The target was a CHAP domain-containing protein from Bacillales.

Target sequence: MACSISTLGEVIAAEIGTTESPAGSNKTKYGAWYGLDGNPWCDMFQAWCANQVGALDICGKYAYTPSHANFFQNKGAWYTNPQKGDYAFFHNDTRICHIGWVEKVIDNDTVQTIEGNTGNDSDADGGQVQRRKRSISGTRSLYIAGFGRPAYVSG

Starting minibinder sequence: ERHYEPDMILFIIDVAKDDEQALRSLKKLLPGVSEKGIRELIRKVRNKEFKSEDEIVKFVEKNL

Predicted complex (target, then binder):
Amino acid sequence: MACSISTLGEVIAAEIGTTESPAGSNKTKYGAWYGLDGNPWCDMFQAWCANQVGALDICGKYAYTPSHANFFQNKGAWYTNPQKGDYAFFHNDTRICHIGWVEKVIDNDTVQTIEGNTGNDSDADGGQVQRRKRSISGTRSLYIAGFGRPAYVSG
Amino acid sequence: ERHYEPDMILFIIDVAKDDEQALRSLKKLLPGVSEKGIRELIRKVRNKEFKSEDEIVKFVEKNL
């Protein structure tokens, strides 16, 4: 099975609107599948989606976003300029803390992402899968540090 | 008990509210490692004593 950007993107987009159950619990089907339910789940969401299309080898399977960023850095697939299909890695004051999948590059400082564990006025710890518009330069407390680029097939 | 990834250990320690929660969670992930071994694992992670995730795996295997 070939994994193109559109194949993975269709799976990710189909999850928009999925929420924690109960609200505020961090319990989701993604955490349950991963074996770490009840914890922050933004990256477990991305891993779940990649698993659905057999793409874990190019996307990585991680719950801990700093380790996931290292995966792309170590394979020479870490970039400062976004492309559709990239994972955007968010950085707080101290470390990489969140991840989104780049659905669309809007302009030189803005991407549209699909993210788990977002929404409800929380930038990095919300309760749902949601489409977001994100500034790359951001703020000191939340910006995109880089993009991990899976080795998709063109088809 | 082999089917863990080292990022799960780092994640558990990072998200735990305190060392006792980290210990409880790591006992479930690493049932073959003694409580003393798990407490030392937590200490080493917090003190940044591991240079790589491979060193974490080696530490866990040494303590089985």
């Amino acid at each position: 099975m070939a994994c193109s950007i559109s194949t993975l993107g269709e799976v990710i987009a189909a999850e928009i609107g999925t929420t924690e159950s109960p609200a505020g619990s961090n319990k989701t089907k993604y955490g349950a599948w991963y074996g770490l339910d009840g914890n922050p789940w933004c990256d477990m969401f991305q891993a779940w989606c990649a698993n659905q299309v057999g793409a874990l080898d190019i996307c990585g399977k991680y719950a801990y976003t700093p380790s996931h960023a290292n995966f792309f850095q170590n394979k020479g697939a870490w970039y400062t300029n976004p492309q559709k299909g990239d994972y955007a890695f968010f950085h707080n004051d101290t470390r990489i803390c969140h991840i989104g999948w780049v659905e669309k590059v809007i302009d030189n400082d803005t991407v549209q992402t699909i993210e788990g564990n977002t929404g409800n006025d929380s930038d990095a710890d919300g309760g749902q899968v949601q489409r977001r518009k994100r500034s790359i330069s951001g703020t000191r407390s939340l910006y995109i540090a880089g993009f991990g680029r899976p080795a998709y097939v063109s088809g | 008990e082999r089917h863990y990834e080292p990022d799960m250990i780092l994640f558990i320690i990072d998200v735990a509210k305190d060392d006792e929660q980290a210990l409880r969670s790591l006992k479930k992930l690493l049932p073959g490692v003694s409580e003393k071994g798990i407490r030392e694992l937590i200490r080493k992670v917090r003190n940044k004593e591991f240079k790589s995730e491979d060193e974490i795996v080696k530490f866990v295997e040494k303590n089985l």

All structures and binding outcomes described here were computed rather than measured.

The first trial introduced Phe11→Tyr/Ile12→Ala into the binder's first helix, and predictions suggested much poorer binding. In the starting design, Phe11 lay against target Leu36, Asn39, Pro40, Ala63 and Tyr64, while Ile12 also met Leu36. The variant could not be placed reliably on the target. Either the added hydroxyl or the shortened neighbour may have disturbed this largely nonpolar patch, and the starting design remained the baseline.

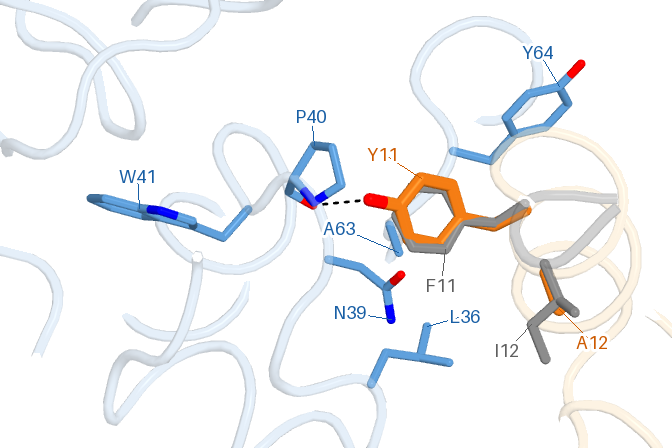
Phe11→Tyr/Ile12→Ala near target Leu36, Pro40 and Tyr64, with old side chains in gray, new ones in orange and target residues in blue. The close-ups each come from a single predicted structure, whose polar contacts are dashed; only those that persist from model to model count as bonds in the text.

Asp7→Ser/Leu64→Gln was judged a probable improvement in binding and became the baseline. Binder Asp7 had rested against target Tyr62 and Tyr64 and hydrogen-bonded to the backbone of Ala63 and Tyr64, whereas serine kept only the Tyr62 contact. The binder's terminal residue 64 made no lasting contact in either form. The contacts therefore did not explain the gain, although removing a partly buried charge at position 7 may have helped.

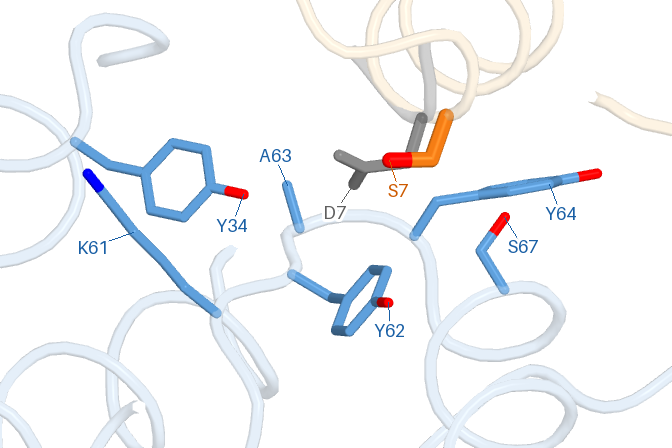
Asp7→Ser beside target Tyr62, Ala63 and Tyr64.

The predicted effect of Val15→Ser was to weaken the interaction, and it was not kept. Valine in the binder's first helix had fitted against target Asn39 and Pro40, which serine only grazed. A small polar group was presumably a poor replacement for branched hydrocarbon against the proline ring.

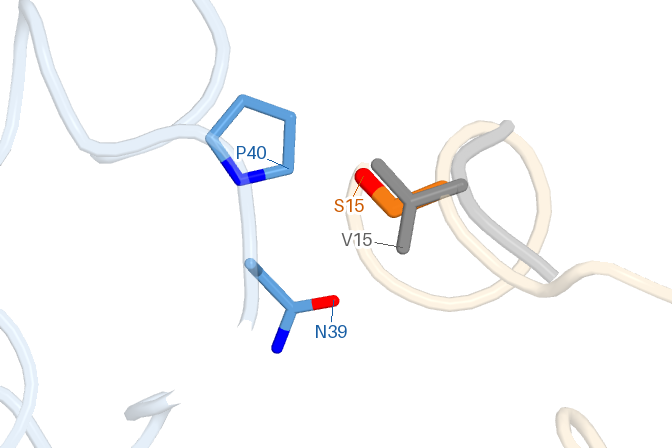
Val15→Ser beside target Asn39 and Pro40.

Modelled engagement of the target fell sharply with Ser7→Lys. The binder's serine had sat against target Tyr62, but the lysine variant yielded no dependable complex. A long, positively charged side chain probably could not be accommodated so near the target backbone.

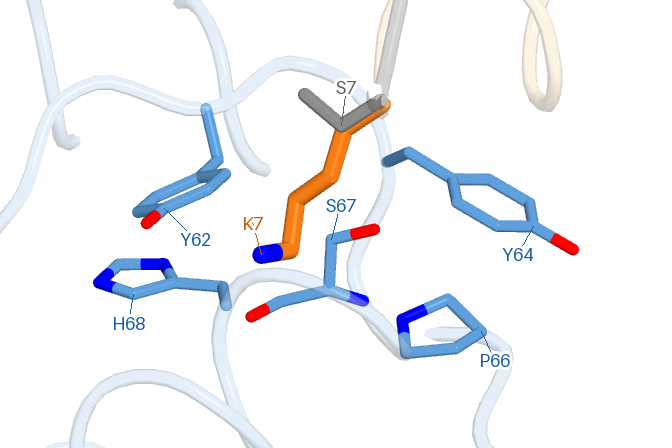
Ser7→Lys, overlaid on the baseline pose, near target Tyr62, Tyr64 and Ser67.

Phe11→Ser appeared to compromise predicted binding severely. The binder lost the ring that had spanned target Leu36, Asn39, Ala63 and Tyr64, and no convincing bound arrangement remained. Because the substitution was made alone, it identified Phe11 as a likely anchor, supplying a broad nonpolar surface that serine could not.

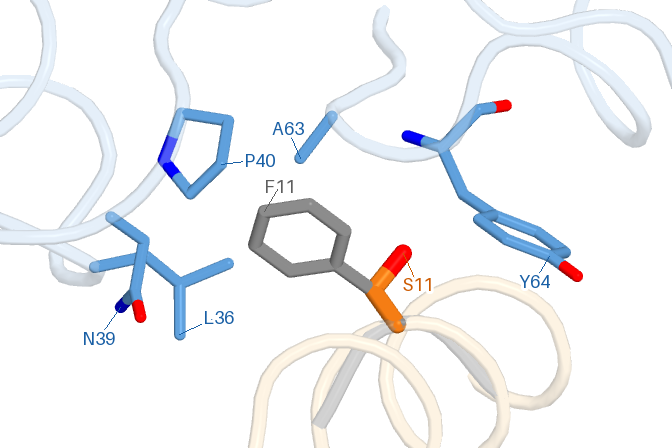
Phe11→Ser, overlaid on the baseline pose, among target Leu36, Asn39, Pro40, Ala63 and Tyr64.

For Leu10→Phe/Glu53→Asp, the prediction was reduced binding. Phenylalanine preserved the contact of binder position 10 with target Tyr64, and binder Met8 gained one with target Tyr34. In the binder's fourth helix, however, Glu53 had hydrogen-bonded to target Ser67, and aspartate, one carbon shorter, made no persistent contact. Lost reach was a plausible cause, though the bulkier ring may also have contributed. The baseline stood.

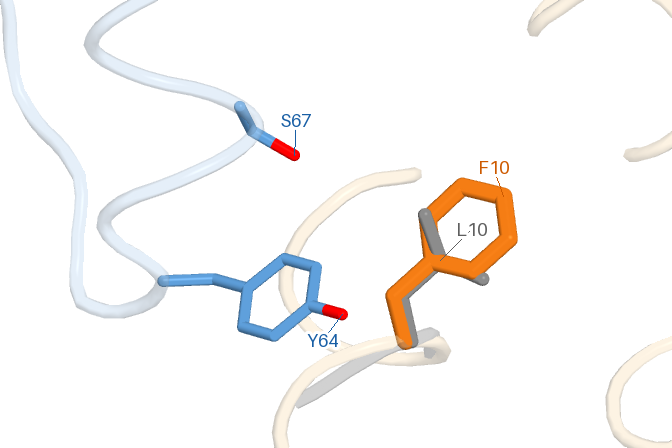
Leu10→Phe beside target Tyr64 and Ser67.

Evaluation of Asp14→Tyr/Glu53→Thr suggested poorer binding. Asp14, in the binder's first helix, had touched target Tyr64 and formed a salt bridge with Arg95. Tyrosine lay against both but could not pair with the arginine's charge. Thr53 lost the hydrogen bond to target Ser67, and binder Ser7 lost contact with target Tyr62. These losses could not be weighed separately, and neither substitution was retained.

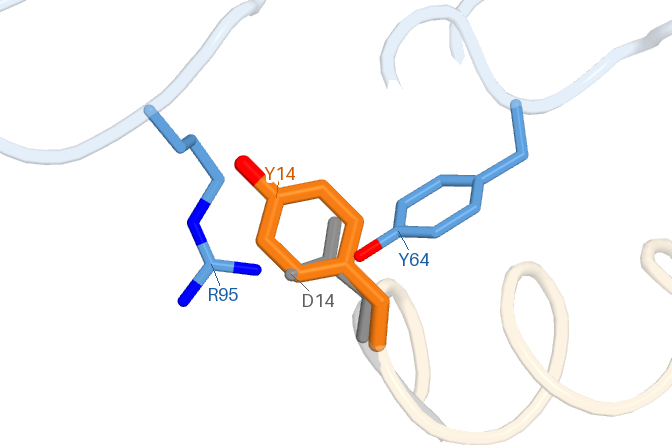
Asp14→Tyr beside target Tyr64 and Arg95.

Phe11→His/Ile12→Lys was classed as probably a far worse binder. The original pair had shared target Leu36, with Phe11 extending to Asn39, Ala63 and Tyr64, but the variant's position on the target was uncertain. A smaller, polar ring and a charged neighbour both seemed ill suited to covering a leucine side chain.

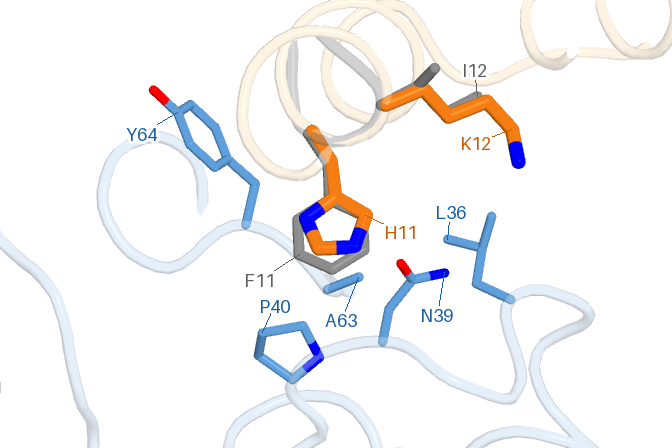
Phe11→His/Ile12→Lys, overlaid on the baseline pose, near target Leu36, Pro40 and Tyr64.

Ser7→Asn strengthened the predicted interaction and was carried forward as the baseline. Where serine had reached only target Tyr62, asparagine also met Tyr64 and hydrogen-bonded to the backbone of Ala63 and Tyr64. Binder Met8 additionally came against target Tyr34. Asparagine thus recovered the contacts of the original aspartate without its charge. Its amide can both donate and accept hydrogen bonds, which probably suited this exposed stretch of backbone.

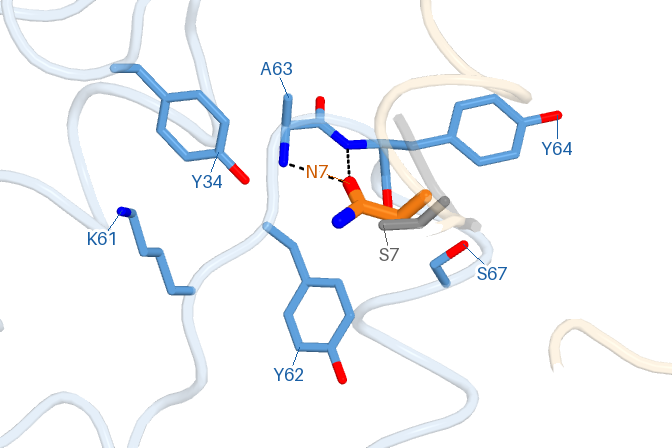
Ser7→Asn beside target Tyr62, Ala63 and Tyr64.

With Ile13→Val/Gly37→Ala, modelled engagement persisted essentially unchanged. These binder positions, in the first and third helices, had no sustained contact with the target before or after. Modest changes away from the binding surface seemed to be tolerated, but the baseline was left as it was.

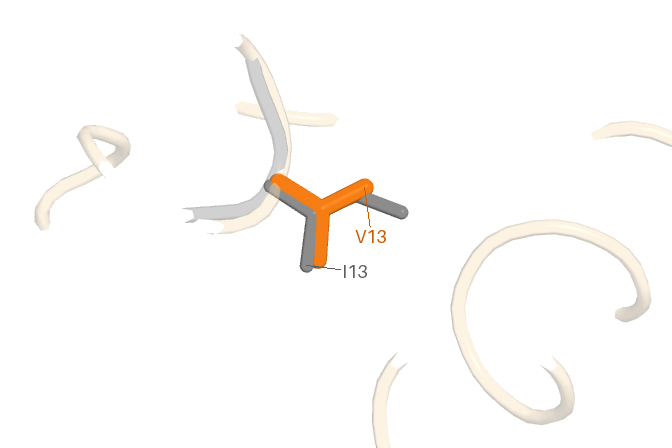
Ile13→Val, with no target residue near enough to be drawn.

Leu10→Met/Phe11→Tyr appeared to impair predicted binding greatly. Binder Met10 still met target Tyr64, and Tyr11 kept the phenylalanine's contacts with Leu36, Asn39, Ala63 and Tyr64, exchanging packing against Pro40 for a hydrogen bond to its backbone. That bond may not have repaid the cost of burying a hydroxyl. Both variants carrying Tyr11 had fared badly, which cast suspicion on it, although neither tested it alone.

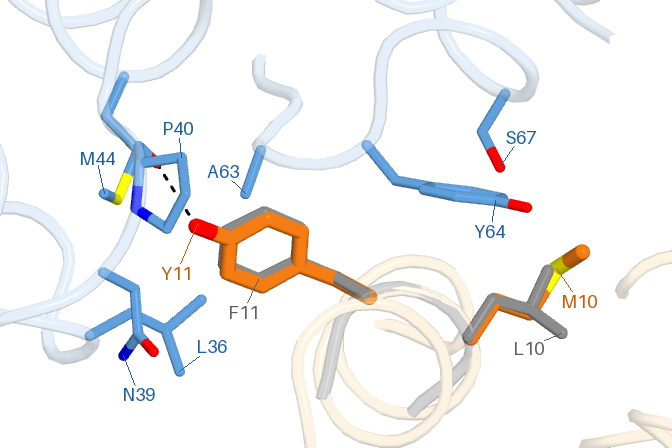
Leu10→Met/Phe11→Tyr near target Leu36, Pro40 and Tyr64.

The forecast for Leu10→Trp was weaker binding, and leucine was retained. Tryptophan still lay against target Tyr64, and binder Asn7 acquired a hydrogen bond to target Tyr34, but binder Glu53 lost its bond to target Ser67. The large ring may have shifted the binder enough to disturb that interaction. As with phenylalanine, extra bulk brought position 10 no new partner.

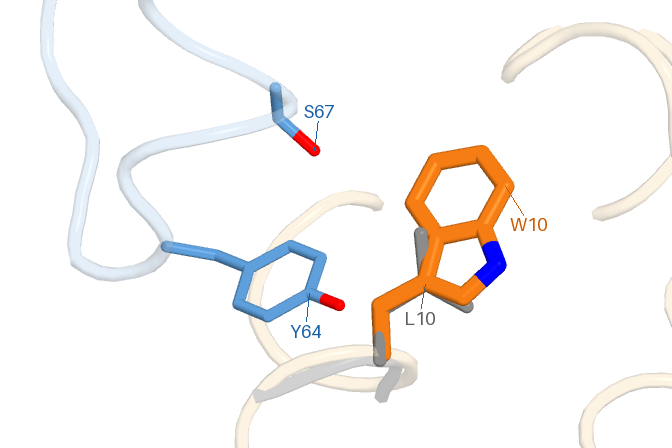
Leu10→Trp beside target Tyr64 and Ser67.

Calculations on Asn7→Ser/Leu10→Gly suggested far poorer binding. Binder Ser7 lost the backbone hydrogen bonds and only brushed target Tyr62, Tyr64 and Ser67, while Gly10 scarcely reached Tyr64. Some decline was expected from reversing the favourable asparagine substitution. Glycine probably compounded it by uncovering the tyrosine ring and making the first helix less stable.

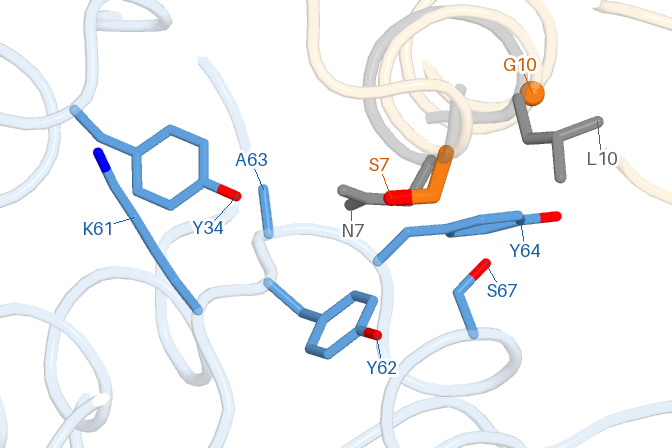
Asn7→Ser/Leu10→Gly near target Tyr62, Tyr64 and Ser67.

Met8→Gln/Glu53→Leu was rated as probably a much worse binder. Met8, in the binder's first helix, had bridged target Tyr34 and Leu36, and the more polar glutamine held only Leu36. Leu53 could not hydrogen-bond to target Ser67 and hardly touched it. Each side chain seemed mismatched to its surroundings, but their shares of the loss were unresolved.

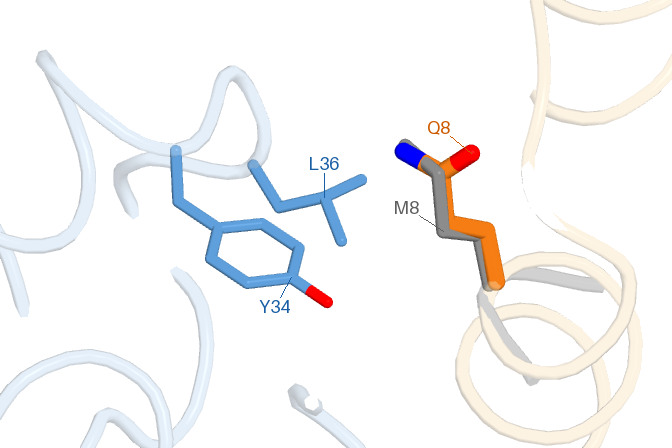
Met8→Gln beside target Tyr34 and Leu36.

The computed effect of Glu5→Asp/Asn7→Arg was a severe weakening of the interaction, and no reliable complex was obtained. Glu5, in a binder loop, had made no stable contact, whereas Asn7 had been fitted closely to target Tyr62, Ala63 and Tyr64. Arginine was therefore the likelier cause, in keeping with the earlier result for lysine.

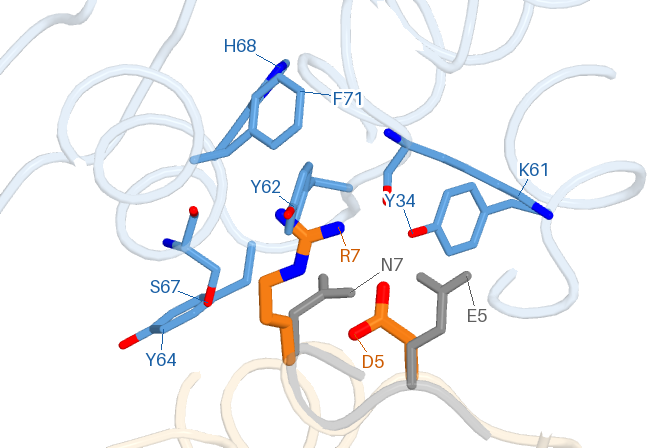
Glu5→Asp/Asn7→Arg, overlaid on the baseline pose, near target Tyr34, Tyr62 and Tyr64.

Predicted engagement waned steeply with Phe11→Leu/Ile12→Phe. The binder's original pair had covered target Leu36 and, through Phe11, the surface from Pro40 to Tyr64, but the variant had no well-defined binding mode. Both replacements were hydrophobic, so nonpolar character alone seemed insufficient. The patch probably also required the right shapes in the right order.

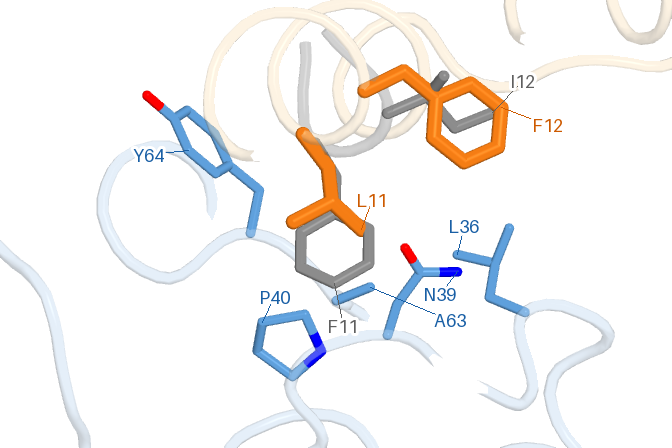
Phe11→Leu/Ile12→Phe near target Leu36, Pro40 and Tyr64.

Tyr4→Trp/Ser52→Thr appeared to boost predicted binding, and the pair was adopted into the baseline. Both positions lay in binder loops, and neither touched the target consistently before or after. The contacts offered no explanation. An effect on the binder's own conformation was conceivable, but could not be assigned to either substitution.

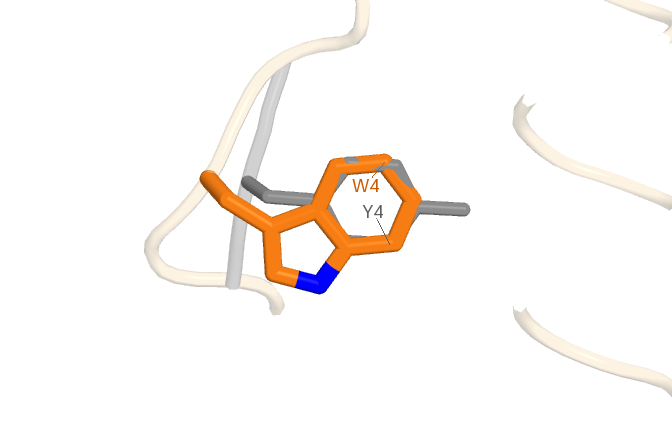
Tyr4→Trp, with no target residue near enough to be drawn.

For Asn7→Trp/Phe11→Met, the prediction was greatly reduced binding. The substitutions removed both the binder amide that bonded to the backbone of target Ala63 and Tyr64 and the ring that lay across Leu36 and Pro40, and the variant could not be positioned with confidence. Tryptophan was probably too large for the first site, and flexible methionine may have filled the second poorly.

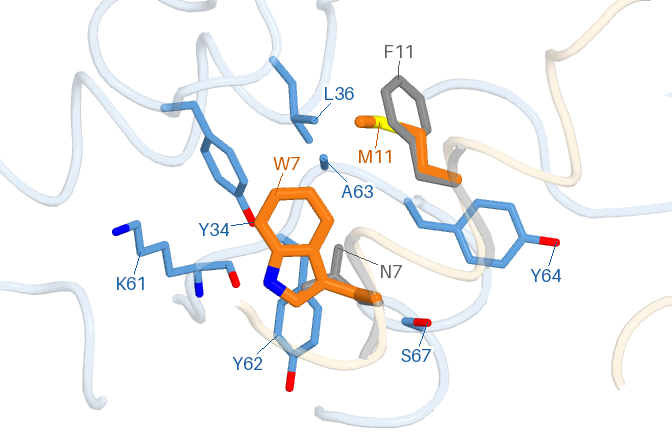
Asn7→Trp/Phe11→Met, overlaid on the baseline pose, near target Leu36, Tyr62, Ala63 and Tyr64.

Modelling of Asn7→Tyr/Asp14→Trp suggested much poorer binding, with no trustworthy arrangement of the complex. Aromatic rings replaced the binder residues that had bonded to the target backbone at Ala63 and Tyr64 and paired with target Arg95. Crowding and the loss of these polar interactions were both plausible causes, and the baseline was unchanged.

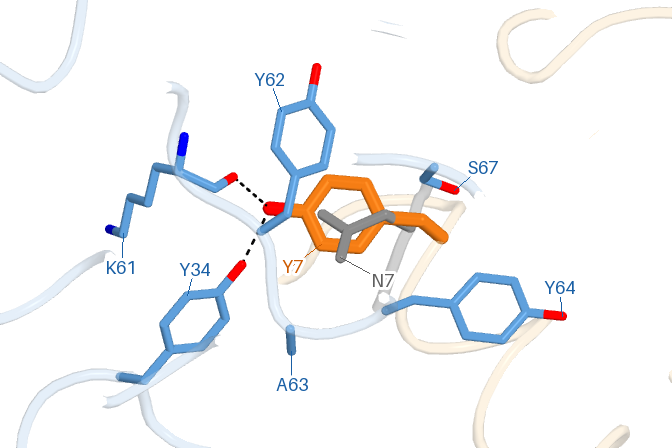
Asn7→Tyr beside target Tyr62, Ala63 and Tyr64.

The best design overall differed from the start by Tyr4→Trp/Asp7→Asn/Ser52→Thr/Leu64→Gln. It was predicted to bind far better, with a confidently modelled interface, although only position 7 among these made steady contact with the target.

Final minibinder sequence: ERHWEPNMILFIIDVAKDDEQALRSLKKLLPGVSEKGIRELIRKVRNKEFKTEDEIVKFVEKNQ

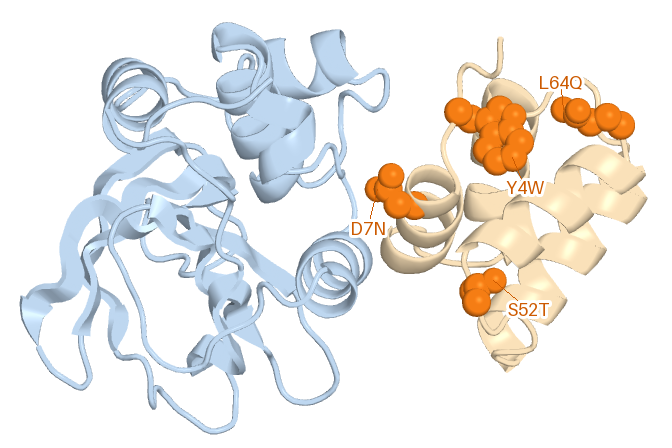
The final complex, with the target in pale blue, the binder in pale orange and side chains that differ from the start as orange spheres.

Taken together, the predictions favoured a binder that presented its first helix to a mostly loop-built target surface around Leu36, Pro40 and Tyr64. Phenylalanine was preferred at binder position 11, since every variant that replaced it fared far worse, although only serine was tested alone. Around it, the favoured binder side chains were nonpolar and moderate in size: Met8 against target Tyr34 and Leu36, Leu10 against Tyr64, Ile12 against Leu36 and Val15 against Pro40. The evidence for Met8 and Ile12 came only from paired substitutions.

The predictions also favoured polar side chains of particular length and charge. Binder position 7 did best with asparagine, a compact neutral amide able to bond to the backbone of target Ala63 and Tyr64. Binder Asp14 supplied a negative charge for target Arg95, and binder Glu53 had the reach to hydrogen-bond to target Ser67, though neither was changed in isolation. The choices to avoid, on these predictions, were long basic or aromatic residues at binder position 7, aromatic bulk or glycine at 10, smaller or more polar residues at 11 and 15, and replacements that gave up the polar interactions at 14 and 53.